Editing a nanobody against a Micromonospora flavin reductase

The surface that the binder covers combines a long loop near the start of the target chain with a neighbouring helical region. The target is a flavin reductase from Micromonospora, possibly a single domain of it, and the binder is a nanobody of 116 residues. All structures and binding effects described here are predicted by computation and are not experimental results.

Target sequence: MSRRPRPHQPMRPAWLCRNCAAPWPCAPAQLHLATEFYGHSVALAFYLAANMQDAVHDLYSLGVHPDPRALHARFLGWLSLTRRPHRYDVR

Starting nanobody: QVQLVESGGGLVQPGGRLRLSCAASGFTFRLYTMQWYRQSPGTERELVAAISPDGGKTDYGDSVKGRFTISRDNAKTTVYLEMNSLKPEDTATYYCSAARALDVYWGRGTQVTVSS

Co-folded model of the target and the binder:
């Protein structure tokens, strides 16, 4: 059972990392999530989609209307790196 | 053009009080979430406090909750941090920050040192 808060959690409503202040999910958060959800990529995708929905709601409540494609890239676009990428196999 | 200028740092005894100010210019201040982060040598930067554009929502780091208060004055484009019951563990450089969507601005920081 964890006795410490997990680092690199989002600060709402701005959705910056509480540690490094990068837009969440920051690189360390991505690494932690990829490790925690190893072998459970669908569950990870749903988790991030739920967080993206919360971020949309928060930003719209603040009068900020971000590009939906940019938010999708930010929250979900890195997930291809958690699978076996086709880096060198062109044959 | 964007400027965030922190002031009010200094040396204070344990149990003391300080008030930090951050004067902002070069952007539409009332549309930005304002926050304070801090960092001491050898540690990661951490959130201290955050306040929504209209001042209606605040968030605090666990270690400062109940002792620190963030506030903002949109007419003066200034954000404040009232620090009470200061401890040696609060010694750090305190940075003012402003965020809206993916735009993030940082001040240069002000030093707070809590020492007997």
């Amino acid at each position: 059972m964890s006795r410490r808060p997990r680092p690199h959690q989002p600060m709402r409503p701005a959705w910056l990392c509480r540690n490094c202040a990068a837009p969440w999910p920051c690189a360390p958060a991505q690494l932690h999530l990829a490790t925690e959800f190893y072998g459970h990529s669908v569950a990870l995708a749903f988790y991030l989609a739920a967080n993206m929905q919360d971020a949309v709601h928060d930003l719209y409540s603040l009068g900020v209307h971000p590009d939906p494609r940019a938010l999708h890239a930010r929250f979900l676009g890195w997930l291809s790196l958690t699978r076996r990428p086709h880096r060198y196999d062109v044959r | 053009q964007v400027q965030l200028v922190e002031s009010g740092g200094g040396l204070v005894q344990p149990g003391g009080r300080l008030r930090l100010s951050c004067a902002a210019s070069g952007f539409t201040f009332r549309l930005y979430t304002m926050q304070w982060y801090r960092q001491s040598p050898g540690t990661e930067r951490e959130l201290v406090a955050a306040i929504s554009p209209d001042g209606g929502k605040t968030d605090y780091g666990d270690s400062v909750k109940g002792r620190f208060t963030i506030s903002r004055d949109n007419a003066k484009t200034t954000v404040y941090l009232e620090m009470n019951s200061l401890k040696p563990e609060d010694t750090a450089t305190y940075y003012c920050s402003a965020a809206r969507a993916l735009d993030v601005y940082w001040g240069r920081g002000t030093q707070v040192t809590v020492s007997s």

Numbering runs sequentially along each chain, with no antibody scheme. At the start, the binder's D59 forms a salt bridge with target R18, while its Y37, L47 and Y60 hydrogen-bond to the same loop. The binder's third complementarity-determining region (CDR3) reaches target L16, P23, V64 and R74. Every edit is made in the binder, and each round is compared with the working design, the best one so far.

Round 1 changes Q to E at position 35 in CDR1 and A to T at position 101 in CDR3, and the variant underperforms in silico. Binder Q35 lies against target M11, and A101 grazes target L59 and V64. The variant cannot be placed reliably, so its contacts are unknown. Both edits add polarity beside nonpolar side chains, which may be the cost.

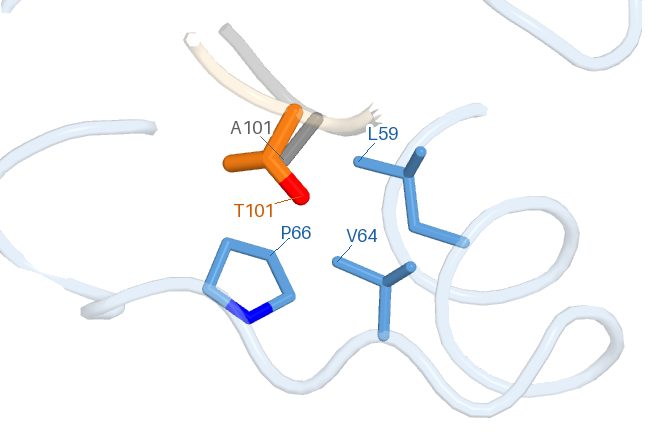
A to T at position 101, laid onto the earlier pose near target L59, V64 and P66, with the old side chain gray, the new one orange and target residues blue. Only one of the repeated predictions is pictured each time, with dashes for its possible hydrogen bonds; the text counts only contacts that most of the models share.

Round 2, with Q to M at position 35 and A to L at position 50 in CDR2, underperforms in silico. Both original residues touch target M11. Hydrophobic replacements suit methionine in principle, but no dependable pose emerges, and together they may crowd it.

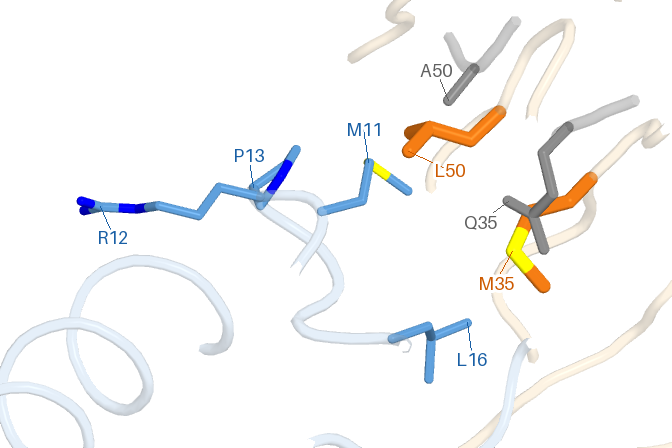
A to L at position 50 and Q to M at position 35, with target M11, R12, P13 and L16.

In round 3, D to W at position 59 and L to I at position 102 also underperform in silico. Tryptophan cannot keep the CDR2 salt bridge to target R18, and isoleucine reshapes a CDR3 side chain that meets target P23 and R74. The pose is uncertain, and either edit could be responsible.

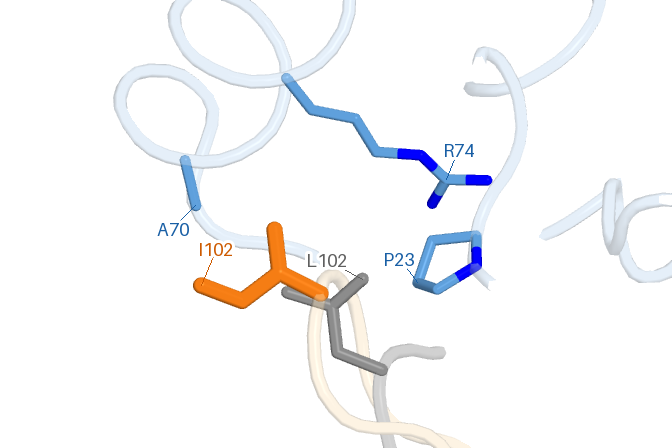
L to I at position 102, with target P23, A70 and R74.

Round 4 pairs T to R at position 33 with Q to N at position 35 and underperforms in silico. In CDR1, binder T33 rests on target A14, where a long, charged arginine may fit poorly, and asparagine shortens the reach toward target M11. The model finds no convincing placement.

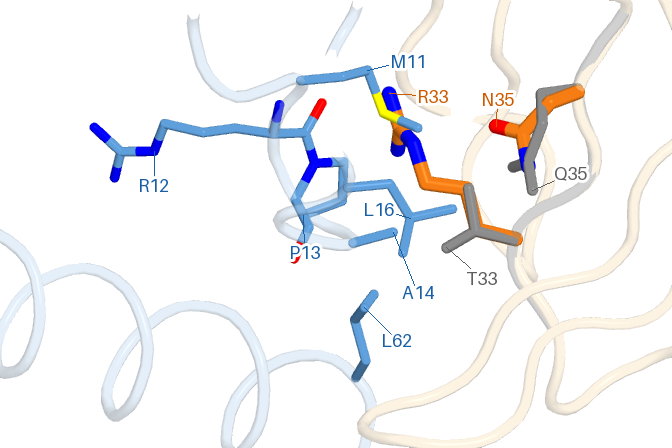
T to R at position 33 and Q to N at position 35, laid onto the earlier pose near target M11, A14 and L16.

With A to V at position 101 and V to D at position 104, round 5 underperforms in silico. Valine enlarges the side chain near target L59 and V64, while aspartate replaces a hydrophobic CDR3 contact with target L16. Burying a charge against leucine is usually costly, though the unresolved pose leaves this an inference.

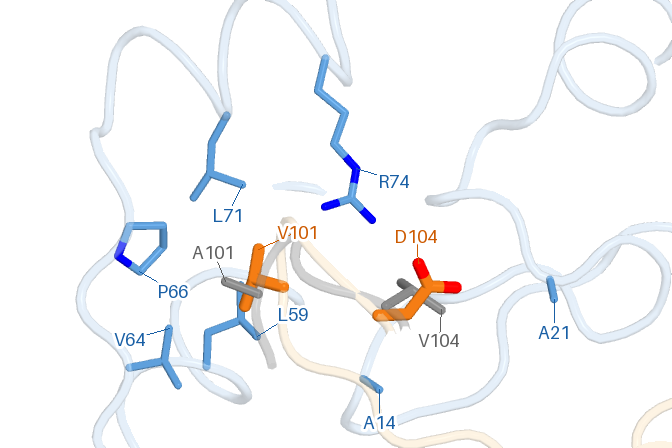
A to V at position 101 and V to D at position 104, laid onto the earlier pose near target A21, L59, V64 and R74.

Round 6 makes A to M at position 50 and R to P at position 100, and performs about level with the working design in silico. Binder M50 keeps target M11 and adds P13. In CDR3, P100 gives up the arginine's contact with target V64, and binder Q35 loses M11. Gains and losses may cancel, and the starting design stays in place.

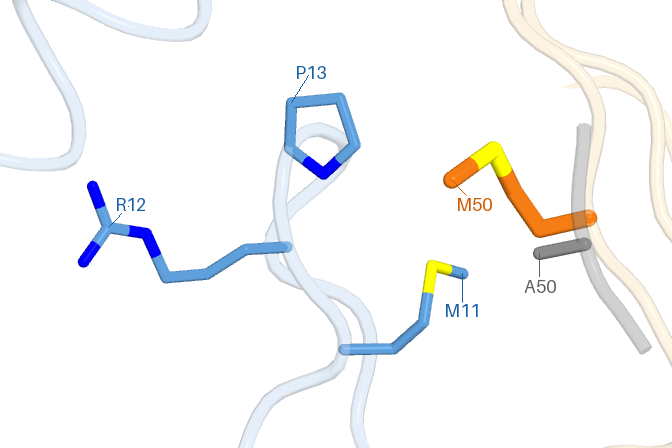
A to M at position 50, with target M11, R12 and P13.

Round 7 combines D to N at position 59 with L to S at position 102, and underperforms in silico. Asparagine keeps the shape of aspartate but lacks the charge that pairs with target R18. Serine removes most of the nonpolar surface facing target P23 and R74. Either loss is a plausible cause, and no reliable pose is available.

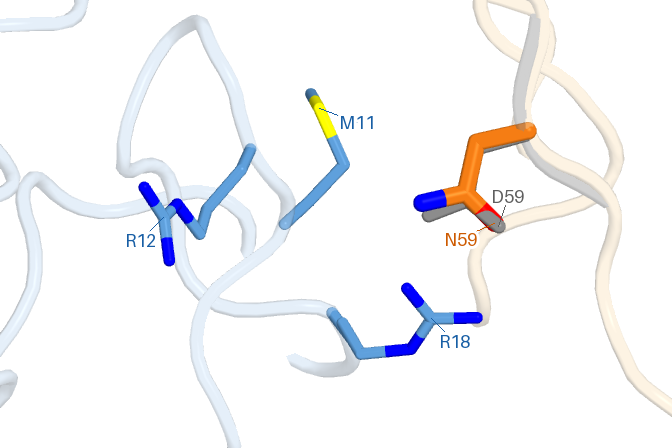
D to N at position 59, laid onto the earlier pose near target M11, R12 and R18.

In round 8, Q to N at position 35 and V to F at position 104 underperform in silico. The original residues touch target M11 and L16 respectively, and the new contacts cannot be assigned. Since binder N35 also appears in round 4, this result says little against the aromatic ring itself.

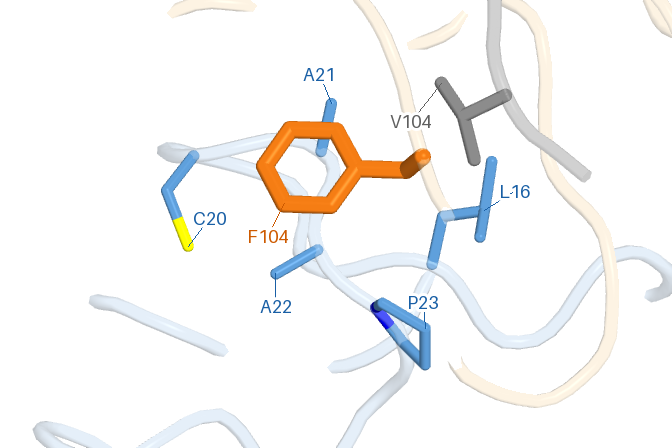
V to F at position 104, with target L16, C20, A21 and P23.

Round 9 introduces T to W at position 33 and V to A at position 104, a pair that underperforms in silico. Tryptophan may be too large beside target A14, and alanine may be too short to cover target L16. The position of the binder is again unresolved.

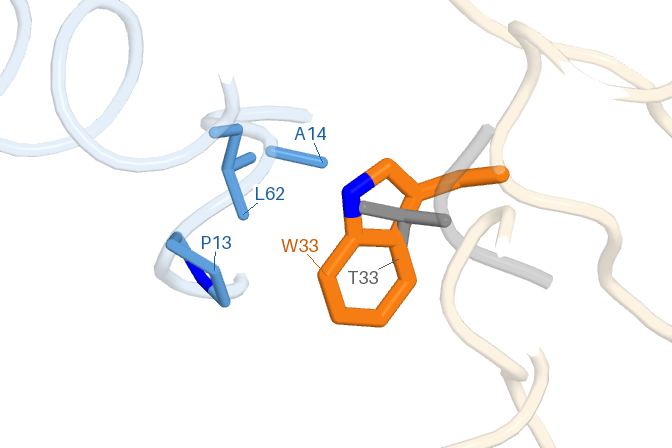
T to W at position 33, with target P13, A14 and L62.

Round 10, with L to V at position 31 in CDR1 and A to V at position 101, outperforms the working design in silico by a wide margin. Neither residue at position 31 holds a consistent contact. Where A101 only skims the target, V101 sits against target L59, and its backbone hydrogen-bonds to target R74. Binder Q35 and Y37 gain target L16 and binder L102 gains A70, while binder E44 loses its hydrogen bond to H8.

Valine probably fills hydrophobic space that alanine leaves open, although the two edits are not separated. Its presence here also points to D104 as the likelier problem in round 5. Both edits are carried forward.

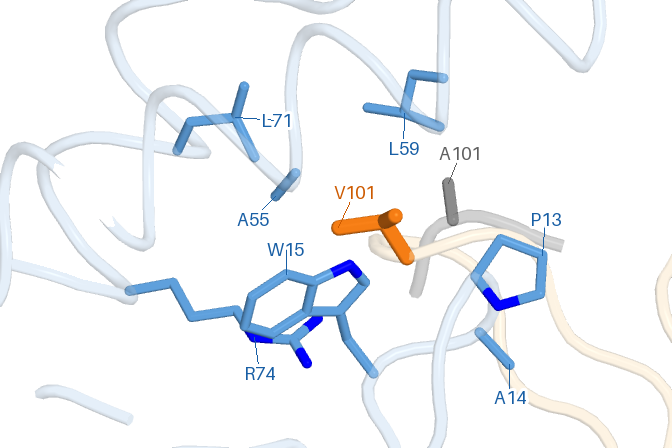
A to V at position 101, with target A14, W15, L59, L71 and R74.

Round 11 changes V to W at position 31 and R to L at position 100, and the result underperforms in silico. Binder W31 makes only a glancing contact with target L62, L100 retains the contact with V64, and binder Y37 loses L16. The large ring buys little new interface, but these small differences do not clearly explain the decline.

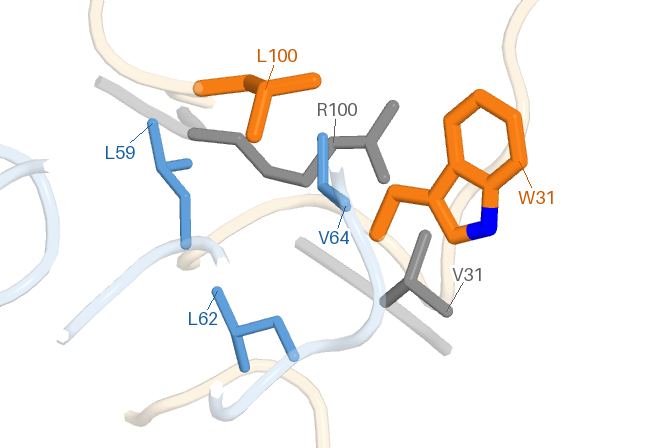
R to L at position 100 and V to W at position 31, with target L59, L62 and V64.

In round 12, R to Y at position 100 and L to I at position 102 underperform heavily in silico. The original residues contact target V64 and A70 respectively, and the variant has no trustworthy pose. A rigid ring or a branch close to the backbone could each disturb how CDR3 lies against the helical region.

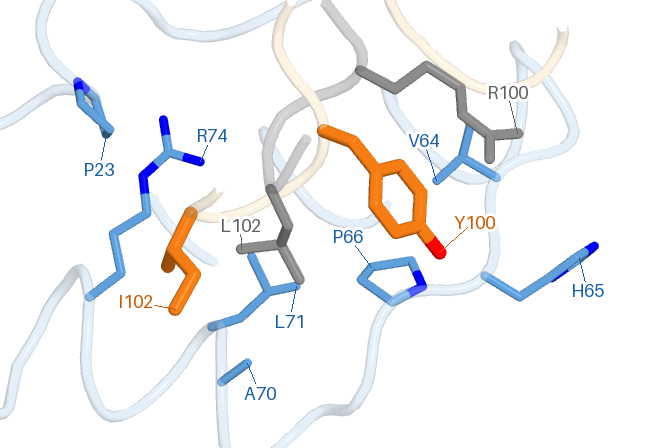
L to I at position 102 and R to Y at position 100, with target P23, V64, A70 and R74.

Round 13 pairs R to Y at position 100 with V to I at position 101 and also underperforms by a large margin in silico. Binder V101 engages target L59 and R74, and an extra carbon may overfill that site. With no settled pose, and Y100 shared with the previous round, the cause remains open.

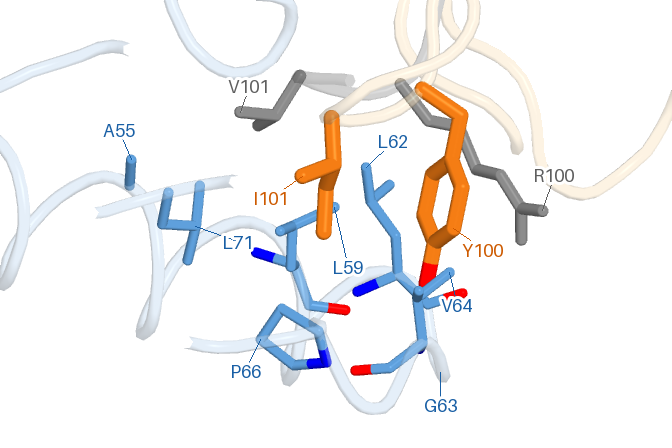
V to I at position 101 and R to Y at position 100, laid onto the earlier pose near target L59, L62, V64 and L71.

Round 14, with V to I at position 101 and L to D at position 102, strongly underperforms in silico. The pose moves, and binder I101 meets target V64 and P66 instead of L59 and R74. Binder D102 loses target A70 and only brushes R74, despite their opposite charges. Binder Q35 loses target M11 and Y37 loses L16, suggesting that a poor CDR3 fit affects the wider interface.

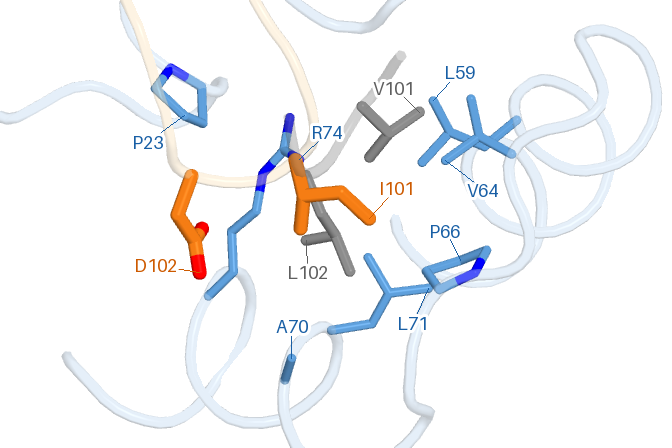
V to I at position 101 and L to D at position 102, with target L59, V64, P66, A70 and R74.

Round 15 makes S to T at position 52 in CDR2 and R to L at position 100, and outperforms the working design in silico. Binder T52 lightly touches target P13, where serine has no lasting contact. Binder L100 keeps target V64 and adds L59, and V31 now reaches V64 too. Binder Y37 gains a hydrogen bond to the backbone of target R18 as L47 loses its own, while Y37 loses L16 and Q35 loses M11.

Leucine plausibly suits this hydrophobic patch better than arginine, which would implicate W31 in round 11, though T52 may contribute here. Both edits enter the working design.

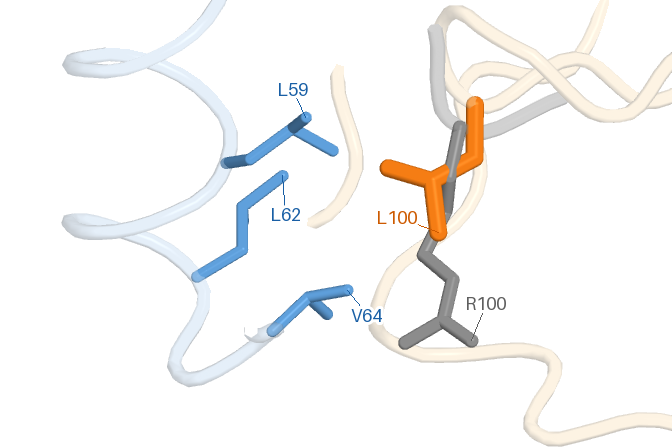
R to L at position 100, with target L59, L62 and V64.

Round 16 applies V to L at position 31 and V to A at position 101, and underperforms sharply in silico. By now binder V31 contacts target L62 and V64, and V101 touches W15 and L59 while its backbone hydrogen-bonds to A14 and R74. Restoring the starting residues removes these contacts, leaving A101 just grazing V64. Binder L100 also loses target L59, and around R18 the hydrogen bonds from binder Y37 and Y60 disappear as that from L47 returns. The reversal supports the two valines as a pair.

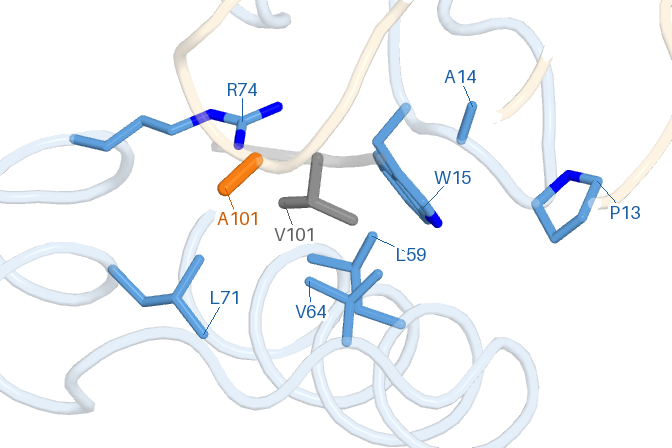
V to A at position 101, with target A14, W15, L59, V64 and R74.

In round 17, T to D at position 33 and L to G at position 100 underperform markedly in silico. Aspartate brings a charge beside target A14. Glycine removes the side chain covering target L59 and V64 and may loosen CDR3. The variant cannot be positioned with confidence, so both explanations are tentative.

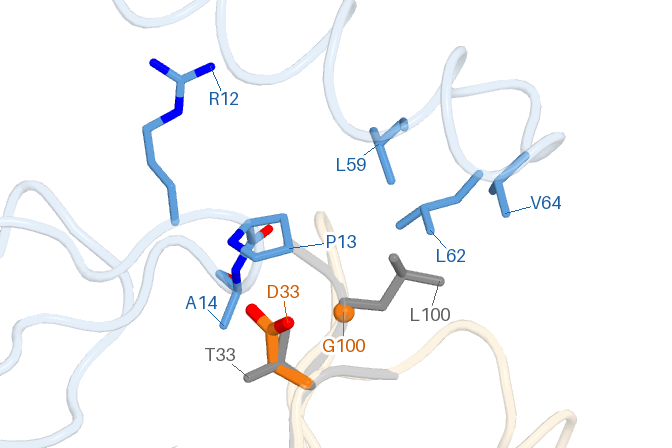
L to G at position 100 and T to D at position 33, laid onto the earlier pose near target A14, L59, L62 and V64.

Round 18 combines T to S at position 33 with V to Y at position 104 and outperforms the working design in silico. Binder S33 preserves the contact with target A14, while Y104 keeps L16 and extends to P23. Aromatic rings often sit well against proline, so the tyrosine is a plausible source of the gain, though it is not tested alone. Both edits are retained.

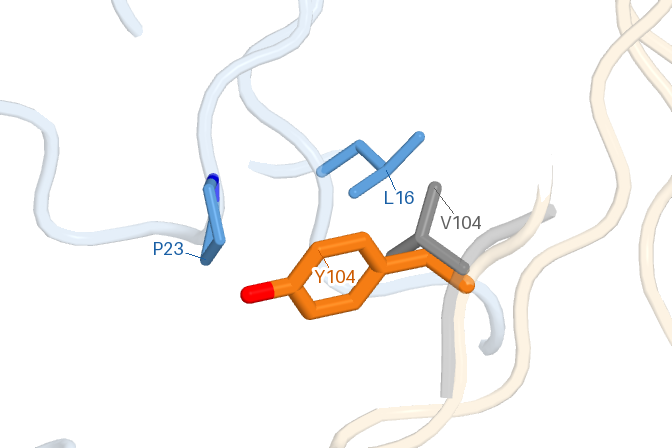
V to Y at position 104, with target L16 and P23.

Round 19, with L to R at position 100 and L to E at position 102, underperforms substantially in silico. Binder L100 covers target L59 and V64, and L102 lies against A70, L71 and R74. Charging both positions yields no credible pose, probably because these largely nonpolar contacts matter more than any pairing of glutamate with R74.

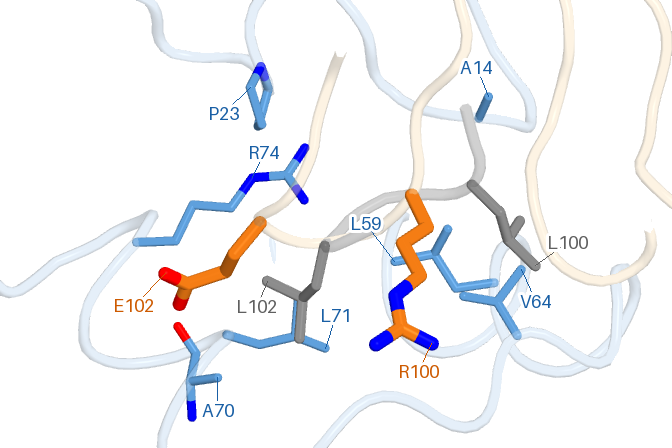
L to E at position 102 and L to R at position 100, with target L59, V64, A70, L71 and R74.

The best design overall comes from round 18. It carries V31, S33, T52, L100, V101 and Y104, far outperforms the starting nanobody in silico, and has a confidently predicted interface.

Final nanobody: QVQLVESGGGLVQPGGRLRLSCAASGFTFRVYSMQWYRQSPGTERELVAAITPDGGKTDYGDSVKGRFTISRDNAKTTVYLEMNSLKPEDTATYYCSAALVLDYYWGRGTQVTVSS

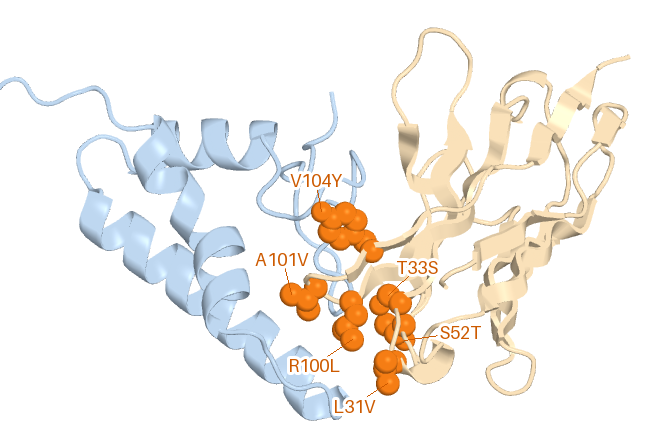
The whole final complex, with the target pale blue, the binder pale orange and side chains that differ from the start as orange spheres.

The predictions favor a hydrophobic CDR3 that spans the target's loop and helical region. Binder L100 covers target L59 and V64, V101 fits against W15 and L59 with backbone hydrogen bonds to A14 and R74, and L102 meets A70, L71 and R74. Binder Y104 covers target L16 and P23. In CDR1 they favor compact side chains, with valine at position 31 against target L62 and V64 and a small neutral residue at position 33 against A14. The favored designs also retain the binder's D59 salt bridge to target R18 and the framework contacts of Y37, L47, Y60 and W106 along the loop.

Because edits come in pairs, the case against any single residue is provisional. The predictions argue for avoiding tryptophan at binder position 31, bulk or charge at 33, tyrosine or glycine at 100, alanine, threonine or isoleucine in place of valine at 101, and aspartate or alanine at 104. Every variant that replaces binder Q35, D59 or L102 underperforms in silico, so these are best kept. Overall, the predictions favor nonpolar side chains of closely matched size on the hydrophobic patches, with an acidic partner for target R18.